Editing a minibinder against a DUF4279 domain-containing protein

The starting design is an 88-residue minibinder that lays one of its strands alongside a strand of its target, a DUF4279 domain-containing protein from the Rhizobium/Agrobacterium group. All structures and binding effects described here are computed predictions, and none has been measured.

Target sequence: MSDIEFEFDVLIKGEHKGAFDLFMEANPNWSCRCGKNGGFLAEPPQLAGEGVDASVFVARHVDAYAAQLSALRAIGHGHGIRIAVYVDLGRTAELSFGLKPSTMALVSALGYEADFCIYPASDHEDD

Starting binder sequence: SLNAAFNRILREGKAVAAEAIRSGRALVRELAARFDEDADLDDPDSTLRAVIEATPRIDDAGRPYADLRIEMRAPGMKITVFYPHYLR

The binder's Gly76, in a loop, and Lys78, Thr80 and Phe82, in its fourth strand, form backbone hydrogen bonds along the target's Ala114, Phe116 and Ile118. Nonpolar side chains flank this seam. Binder Met77 rests against target Met104 and Phe116, binder Ile79 against target Phe116 and Ile118, and binder Val81 against target Ile118. Further along, the binder's Phe82, Tyr83 and Pro84 meet the target's Tyr119, Leu89 and Pro120, respectively. In the binder's first strand, Leu31 touches target Phe97, and Glu30 lies near the like charge of target Glu94.

Each design applies edits to the running best, which at first is the starting design. Edits always refer to the binder.

Design 1. With L31V and I79D, the modelled interaction gets weaker. Binder Leu31 had covered target Phe97, and binder Ile79 had covered target Phe116 and Ile118, but the edited binder cannot be placed reliably. Burying a charged aspartate among nonpolar groups is probably costly, although the shorter valine may also contribute. Neither edit is kept.

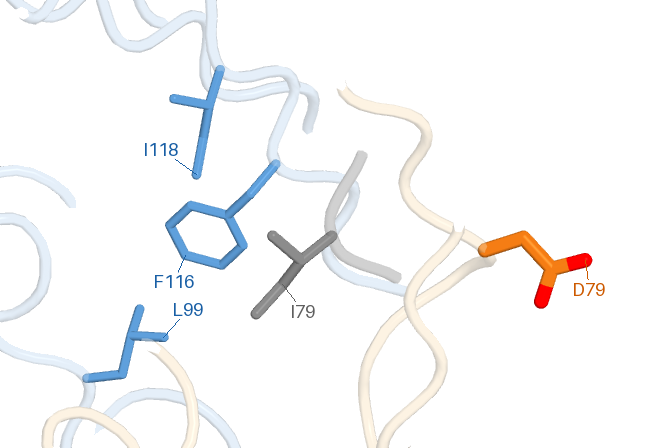
I79D laid onto the earlier pose, with the old side chain gray, the new one orange, and target Leu99, Phe116 and Ile118 blue. Each close-up shows one of several predicted models, with close polar atoms joined by dashes; the text follows the consensus of the predictions, so the two can differ.

Design 2. L2Y and F35Y together improve the modelled interface. Position 2, in the binder's first helix, has no lasting target contact before or after. In a binder loop, Tyr35 now grazes target Leu99, Lys100, Pro101 and Met104, where phenylalanine made no steady contact, and binder Tyr83 gains contact with target Pro120. These modest changes do not reveal which edit matters. This design becomes the running best.

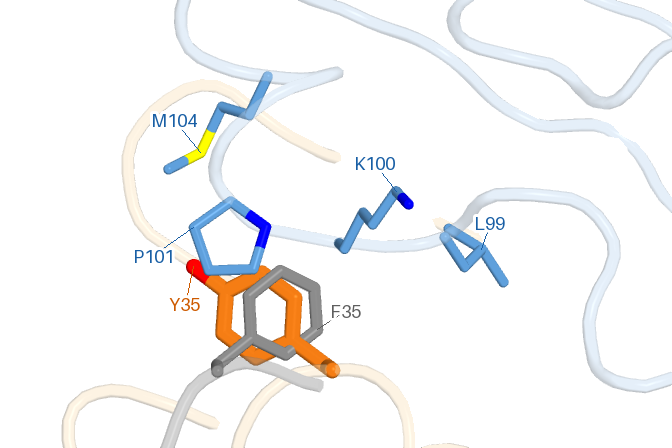
F35Y beside target Leu99, Lys100, Pro101 and Met104.

Design 3. G76A, Y83F and P84Q make the modelled interaction much weaker, and no dependable pose emerges. Binder Gly76 had bonded to the backbone of target Ala114, while binder Tyr83 and Pro84 together covered target Leu89 and Pro120. Losing glycine's flexibility, tyrosine's hydroxyl or proline's rigidity could unsettle the ends of the paired strand. The edits are dropped.

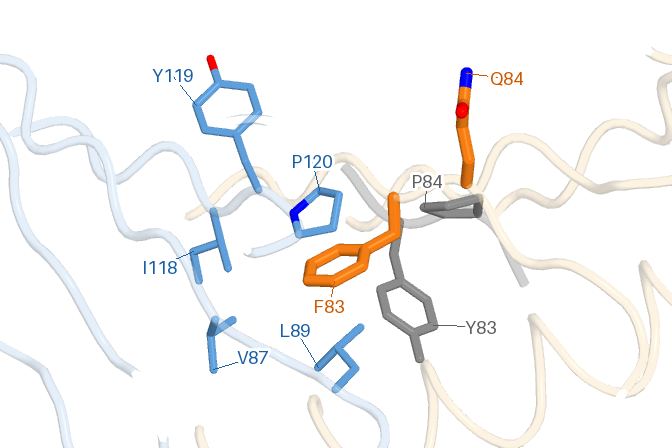
Y83F and P84Q among target Val87, Leu89, Ile118, Tyr119 and Pro120.

Design 4. After N3E, Y35V and F82P, the modelled interface deteriorates sharply, leaving the binder's placement uncertain. Binder Phe82 had paired with the backbone of target Ile118 and leaned on target Tyr119. Proline lacks an amide hydrogen and fits strands poorly, so it is a plausible cause, but the edits in the helix and loop cannot be judged separately. The running best stands.

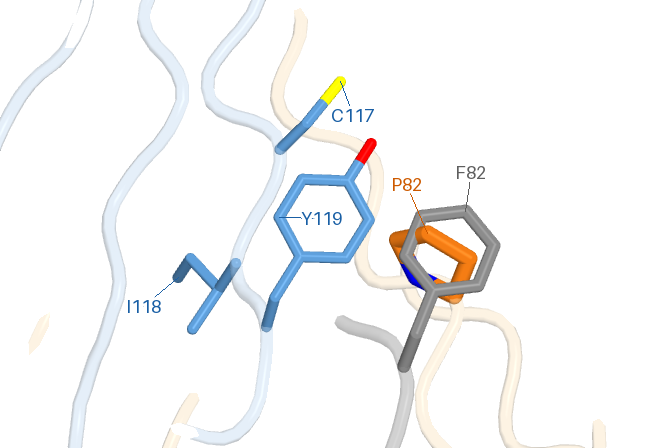
F82P opposite target Cys117, Ile118 and Tyr119.

Design 5. With R34P, P44D and K78S, the modelled interaction gets stronger. Binder Ser78 preserves the strand pairing and replaces lysine's salt bridge to target Asp115 with a hydrogen bond. Binder Pro34 gives up arginine's contacts with target Leu95 and Ser96, and loop position 44 stays out of contact. The pose shifts: binder Leu27 leaves target Leu95 and binder Tyr83 leaves target Pro120, while binder Phe6 meets target Leu95 and Phe97, and binder Asn7 meets target Glu94. Engaging the first helix may explain the gain, though no single edit can be credited. All three are carried forward.

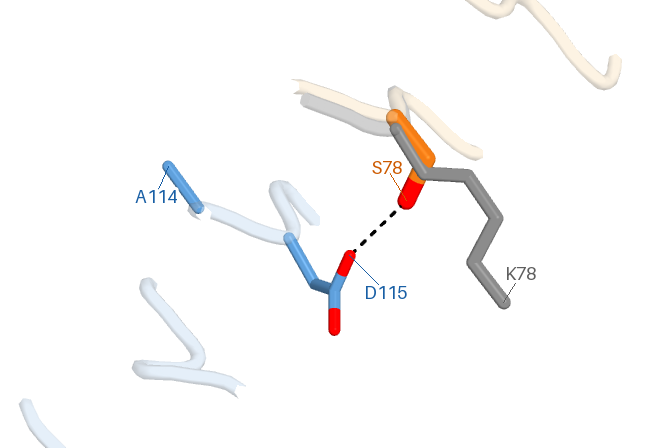
K78S next to target Ala114 and Asp115.

Design 6. L10Y and G76I leave the modelled interaction far weaker, with no trustworthy pose. Leu10, in the binder's first helix, had touched target Leu89, and binder Gly76 had bonded to target Ala114 through the backbone. Both replacements add bulk, so crowding at either site is a reasonable guess. Both are discarded.

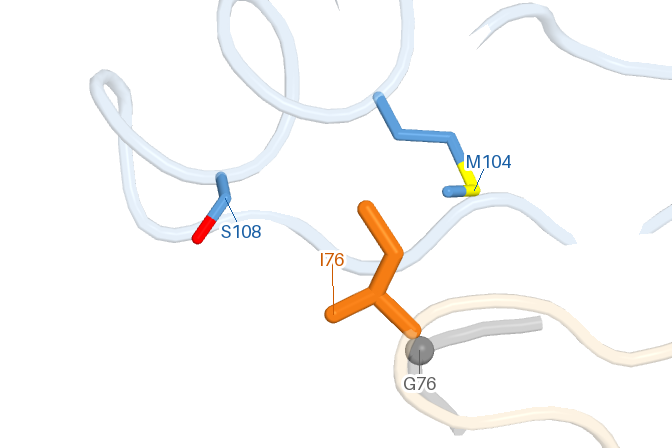
G76I with target Met104 and Ser108.

Design 7. F82M leaves the modelled interaction about the same. Binder Met82 retains the backbone bond to target Ile118 but loses the ring's contact with target Tyr119, while binder Arg11 gains a salt bridge to target Glu94. The backbone pairing seems to matter more here than the aromatic ring. The running best keeps Phe82.

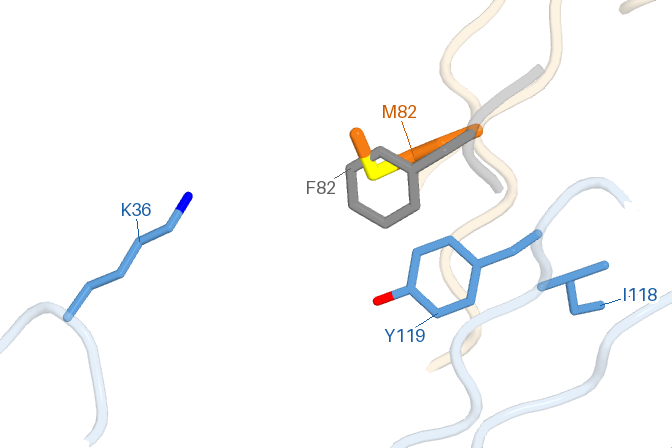
F82M near target Lys36, Ile118 and Tyr119.

Design 8. When M77E is combined with F82W, the modelled interface deteriorates badly, and the binder finds no reliable position. Binder Met77 had lain against target Phe116, a poor partner for a carboxylate. Tryptophan may also be too large where binder Phe82 met target Tyr119. Either could be responsible, and neither is retained.

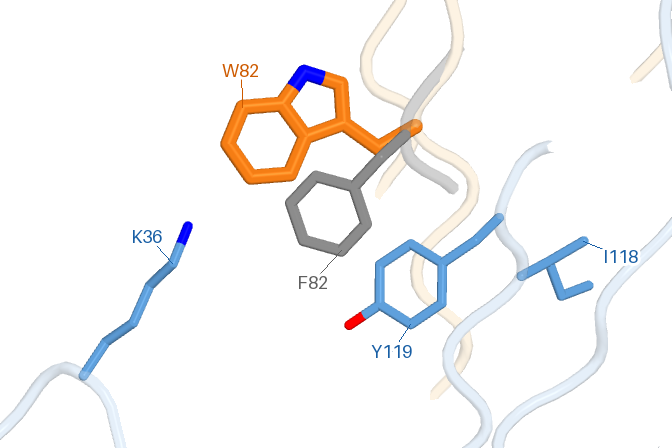
F82W near target Lys36, Ile118 and Tyr119.

Design 9. N3E on its own makes the modelled interaction much stronger. Binder Asn3 had hydrogen-bonded to the backbone of target Gly98. Glutamate bonds to target Ser96 and to the backbone of target Phe97, Gly98 and Leu99, also nestling against Ser96 and Leu99. Its longer reach and charged acceptor group probably suit the backbone amides of this loop. Next door, binder Tyr2 settles onto target Leu99, Pro101 and Met104. This becomes the running best, and it suggests that in design 4 the companion edits or the earlier background masked the value of N3E.

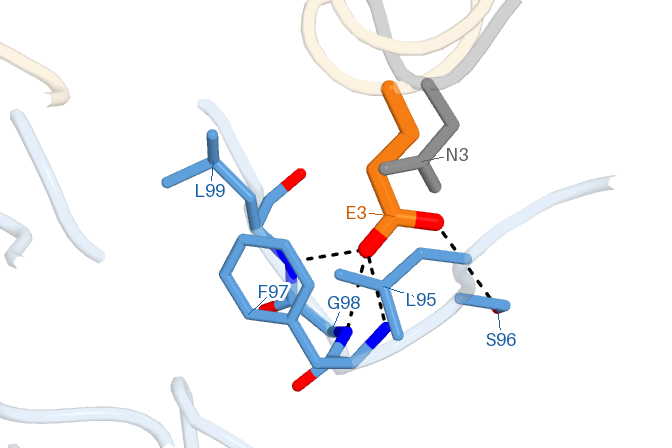
N3E beside the target loop from Leu95 to Leu99.

Design 10. With S78V, the modelled interface is essentially unchanged. Binder Val78 loses serine's hydrogen bond to target Asp115 but maintains the backbone bonds to target Ala114 and Phe116. That side-chain bond appears dispensable, or valine's preference for strands offsets its loss. Ser78 stays in the running best.

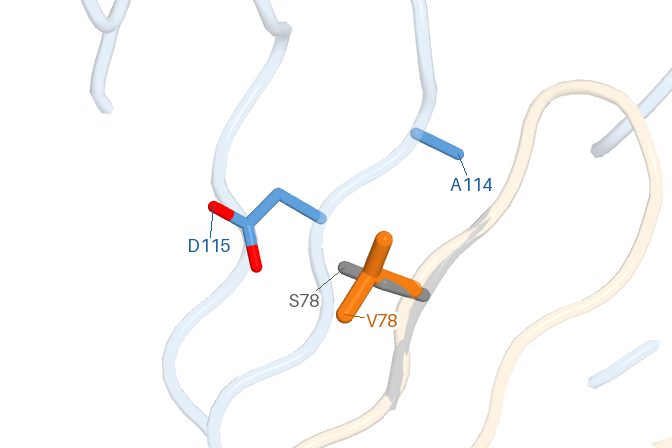
S78V next to target Ala114 and Asp115.

Design 11. E30Q makes the modelled interaction much weaker. Glu30, in the binder's first strand, had no persistent target contact, and glutamine only brushes target Pro101. Yet the pose moves: binder Leu27 and Leu31 reach target Leu99, while binder Tyr2 loses target Leu99, Pro101 and Met104. The local contacts do not explain why so small an edit has this effect. It is not kept.

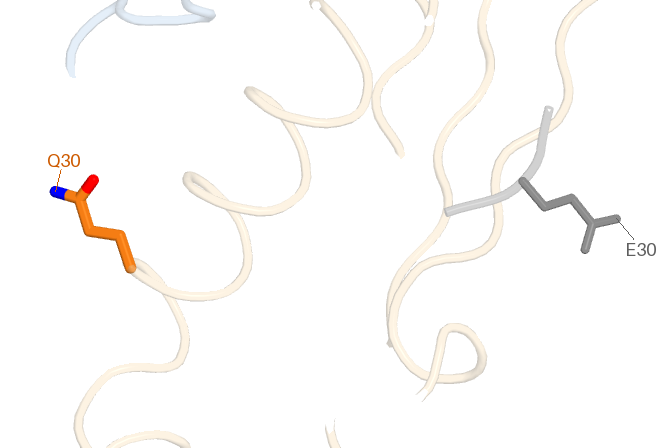
E30Q, with the old binder laid onto the new pose and no target residue close enough to draw.

Design 12. Under F6L and R25E, the modelled interface deteriorates severely, and no convincing pose remains. Binder Phe6 had sat against target Leu95 and Phe97, a surface that leucine may fill less well. Binder Arg25, in a loop, had no steady contact, but reversing its charge could act indirectly. The running best is unchanged.

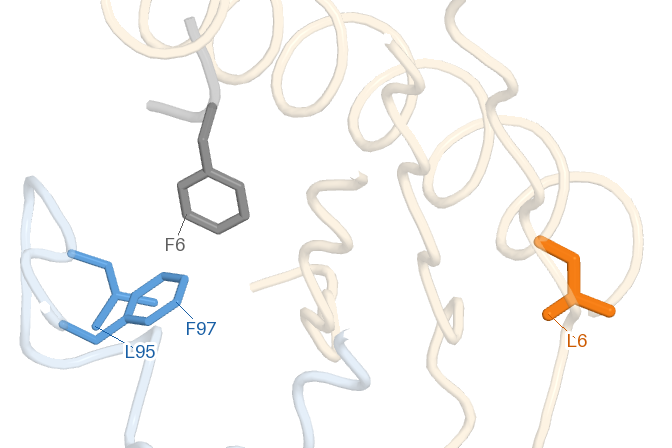
F6L laid onto the earlier pose, with target Leu95 and Phe97.

Design 13. N7A and Y83L greatly weaken the modelled interaction. Binder Asn7 had touched target Glu94 and bonded to the backbone of target Leu95, and alanine does neither. Binder Leu83 still meets target Leu89 and reaches target Pro120, but lacks tyrosine's hydrogen bond to the backbone of target Gly90. The binder's Tyr2 and Glu3 also lose part of their hold. The lost polar contacts may have helped align the helix and strand. Both edits are set aside.

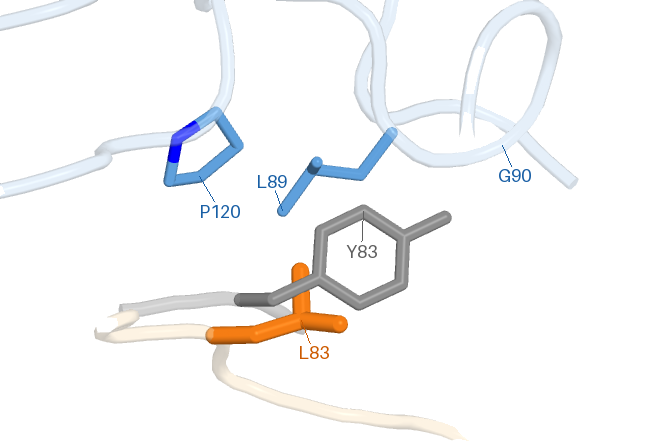
Y83L with target Leu89, Gly90 and Pro120.

Design 14. Combining F6L, S78V and F82M makes the modelled interaction far weaker. The binder's strand changes partners, with Val78 pairing with target Ala93 and Leu95, and Met82 with target Phe97 and Leu99. Binder position 6 moves from target Leu95 and Phe97 to target Ile118, and the binder's Tyr2 and Glu3 lose contacts. Each strand edit was neutral alone, so suspicion falls on F6L, although the combination could be at fault. None is carried forward.

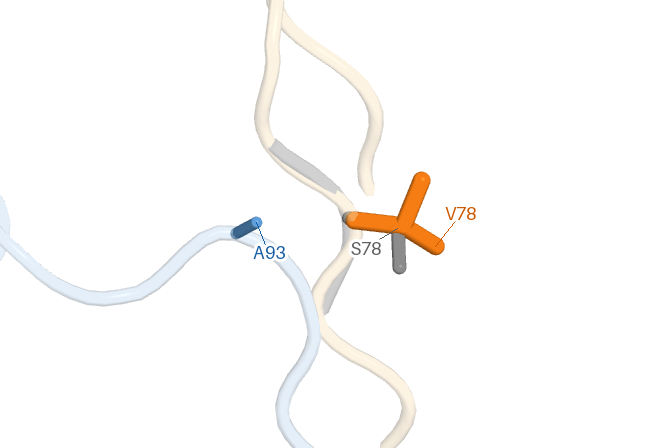
S78V near target Ala93, with the old binder laid onto the new pose.

Design 15. With M77L, the modelled interface deteriorates greatly. Binder Met77 had spanned target Met104 and Phe116, whereas leucine meets target Ala114 and Phe116. The pose shifts, and binder Tyr2 loses target Leu99, Pro101 and Met104 as binder Leu31 moves onto that patch. Nonpolar character alone seems insufficient here, and methionine's flexible, unbranched shape may be what fits. The running best keeps Met77.

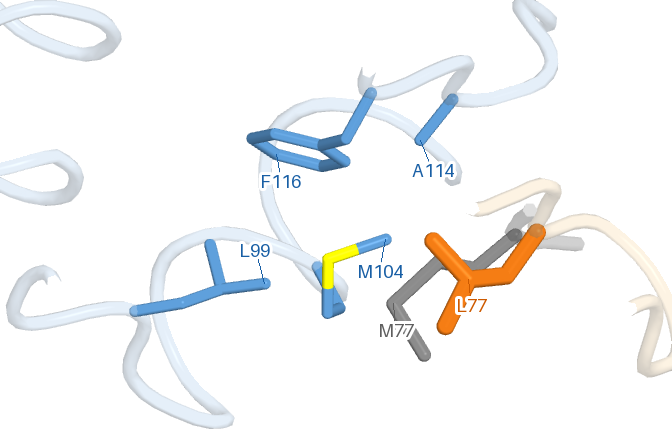
M77L among target Leu99, Met104, Ala114 and Phe116.

Design 16. Y2R weakens the modelled interaction. Binder Tyr2 had spread across target Leu99, Lys100, Pro101 and Met104, and of these arginine holds only Leu99. Binder Phe6 gains contact with target Ile118, apparently without making up the loss. A broad ring probably suits this largely nonpolar patch better than a positive charge beside a lysine. The edit is dropped.

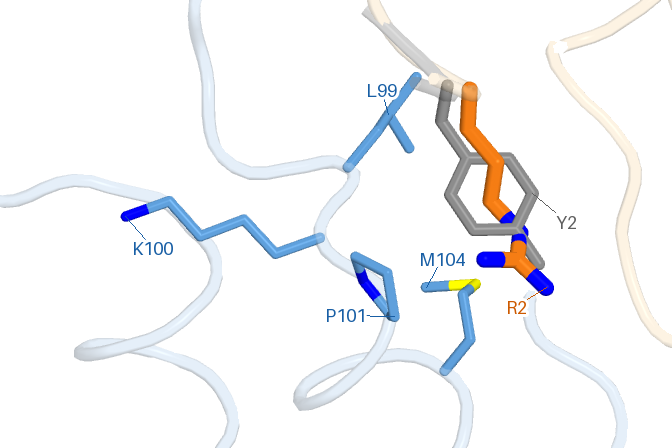
Y2R beside target Leu99, Lys100, Pro101 and Met104.

Design 17. After K14R, the modelled interaction holds roughly level. Lys14, in the binder's first helix, had hydrogen-bonded to the backbone of target Leu89 and Thr92. Arginine does the same and also touches and bonds to target Ala93. Either positive donor seems adequate, and the added contacts bring no clear predicted benefit. Lys14 remains.

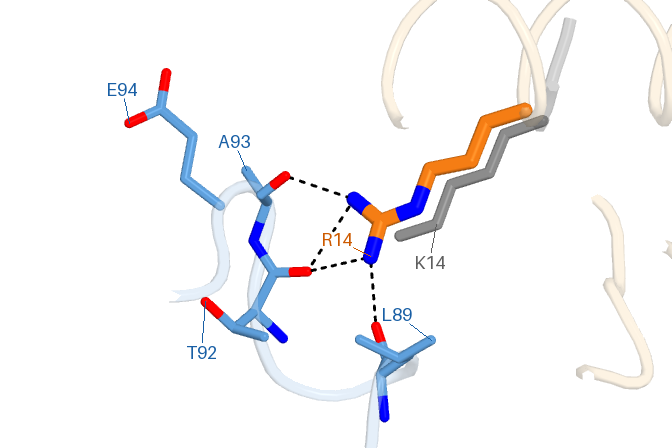
K14R with target Leu89, Thr92, Ala93 and Glu94.

Design 18. With Y2W, F6L and F82L, the modelled interface deteriorates steeply, and the binder adopts a different pose. Its Trp2 lies on target Leu89 and Ile118, away from the patch tyrosine covered. Binder position 6 trades target Leu95 and Phe97 for Ile118, and binder Leu82 pairs with target Phe97 and Leu99 instead of Ile118. Reshaping these aromatic positions may remove the fit that favored the earlier arrangement. The running best stands.

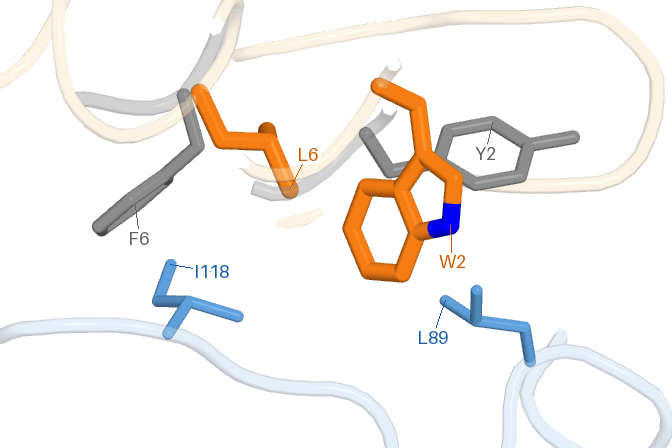
Y2W and F6L near target Leu89 and Ile118, with the old binder laid onto the new pose.

Design 19. E3I, N7D and F82G make the modelled interaction much weaker, and the binder cannot be positioned with confidence. Isoleucine cannot reproduce the side-chain bonds of binder Glu3 to the target loop. Aspartate at binder position 7 would put a negative charge near target Glu94, and glycine at 82 may loosen the strand opposite target Ile118. Any of these could contribute, and none is kept.

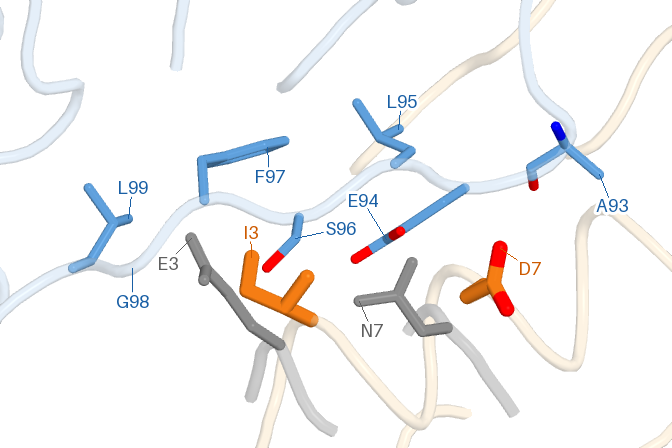
E3I and N7D along the target stretch from Ala93 to Leu99.

The overall best is design 9, which carries L2Y, N3E, R34P, F35Y, P44D and K78S. Its modelled interaction is much stronger than that of the starting design, and its interface is predicted with confidence.

Final binder sequence: SYEAAFNRILREGKAVAAEAIRSGRALVRELAAPYDEDADLDDDDSTLRAVIEATPRIDDAGRPYADLRIEMRAPGMSITVFYPHYLR

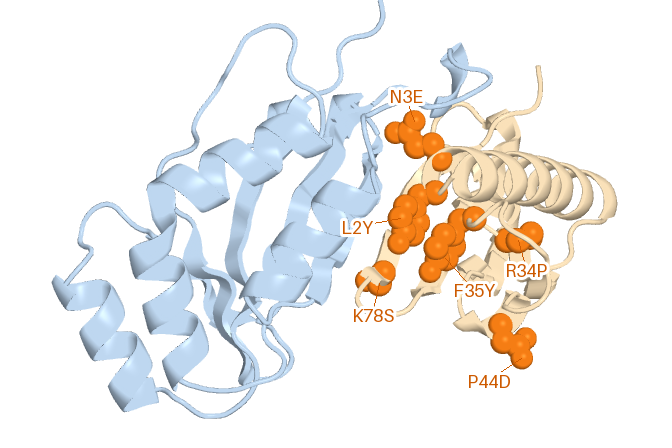
The whole final complex, with the target pale blue, the binder pale orange and the side chains that differ from the start as orange spheres.

The predictions favor a binder that pairs a strand with the target's Ala114 to Ile118 while laying a helix along the target's Leu89 to Pro101. On the binder's strand, they favor flexible, nonpolar Met77 and nonpolar Ile79 and Val81 against target Met104, Phe116 and Ile118, followed by Tyr83 at target Leu89 and Gly90, and Pro84 at target Pro120. Binder positions 78 and 82 appear to work mainly through the backbone, and they individually accept valine and methionine, respectively.

On the binder's helix, the clearest preference is glutamate at position 3, bonding to target Ser96 through Leu99. Around it, the predictions favor tyrosine at 2 for the target patch around Pro101, phenylalanine at 6 for target Leu95 and Phe97, a neutral hydrogen-bonding side chain at 7, and lysine or arginine at 14.

Single edits argue against arginine at binder position 2, leucine at 77 and glutamine at 30, even though Glu30 makes no steady contact. With less certainty, because the edits came in groups, the predictions also disfavor negative charges at binder positions 77 and 79, proline or glycine at 82, a side chain at 76, leucine at 6, and removal of the hydrogen-bonding groups at 7 and 83.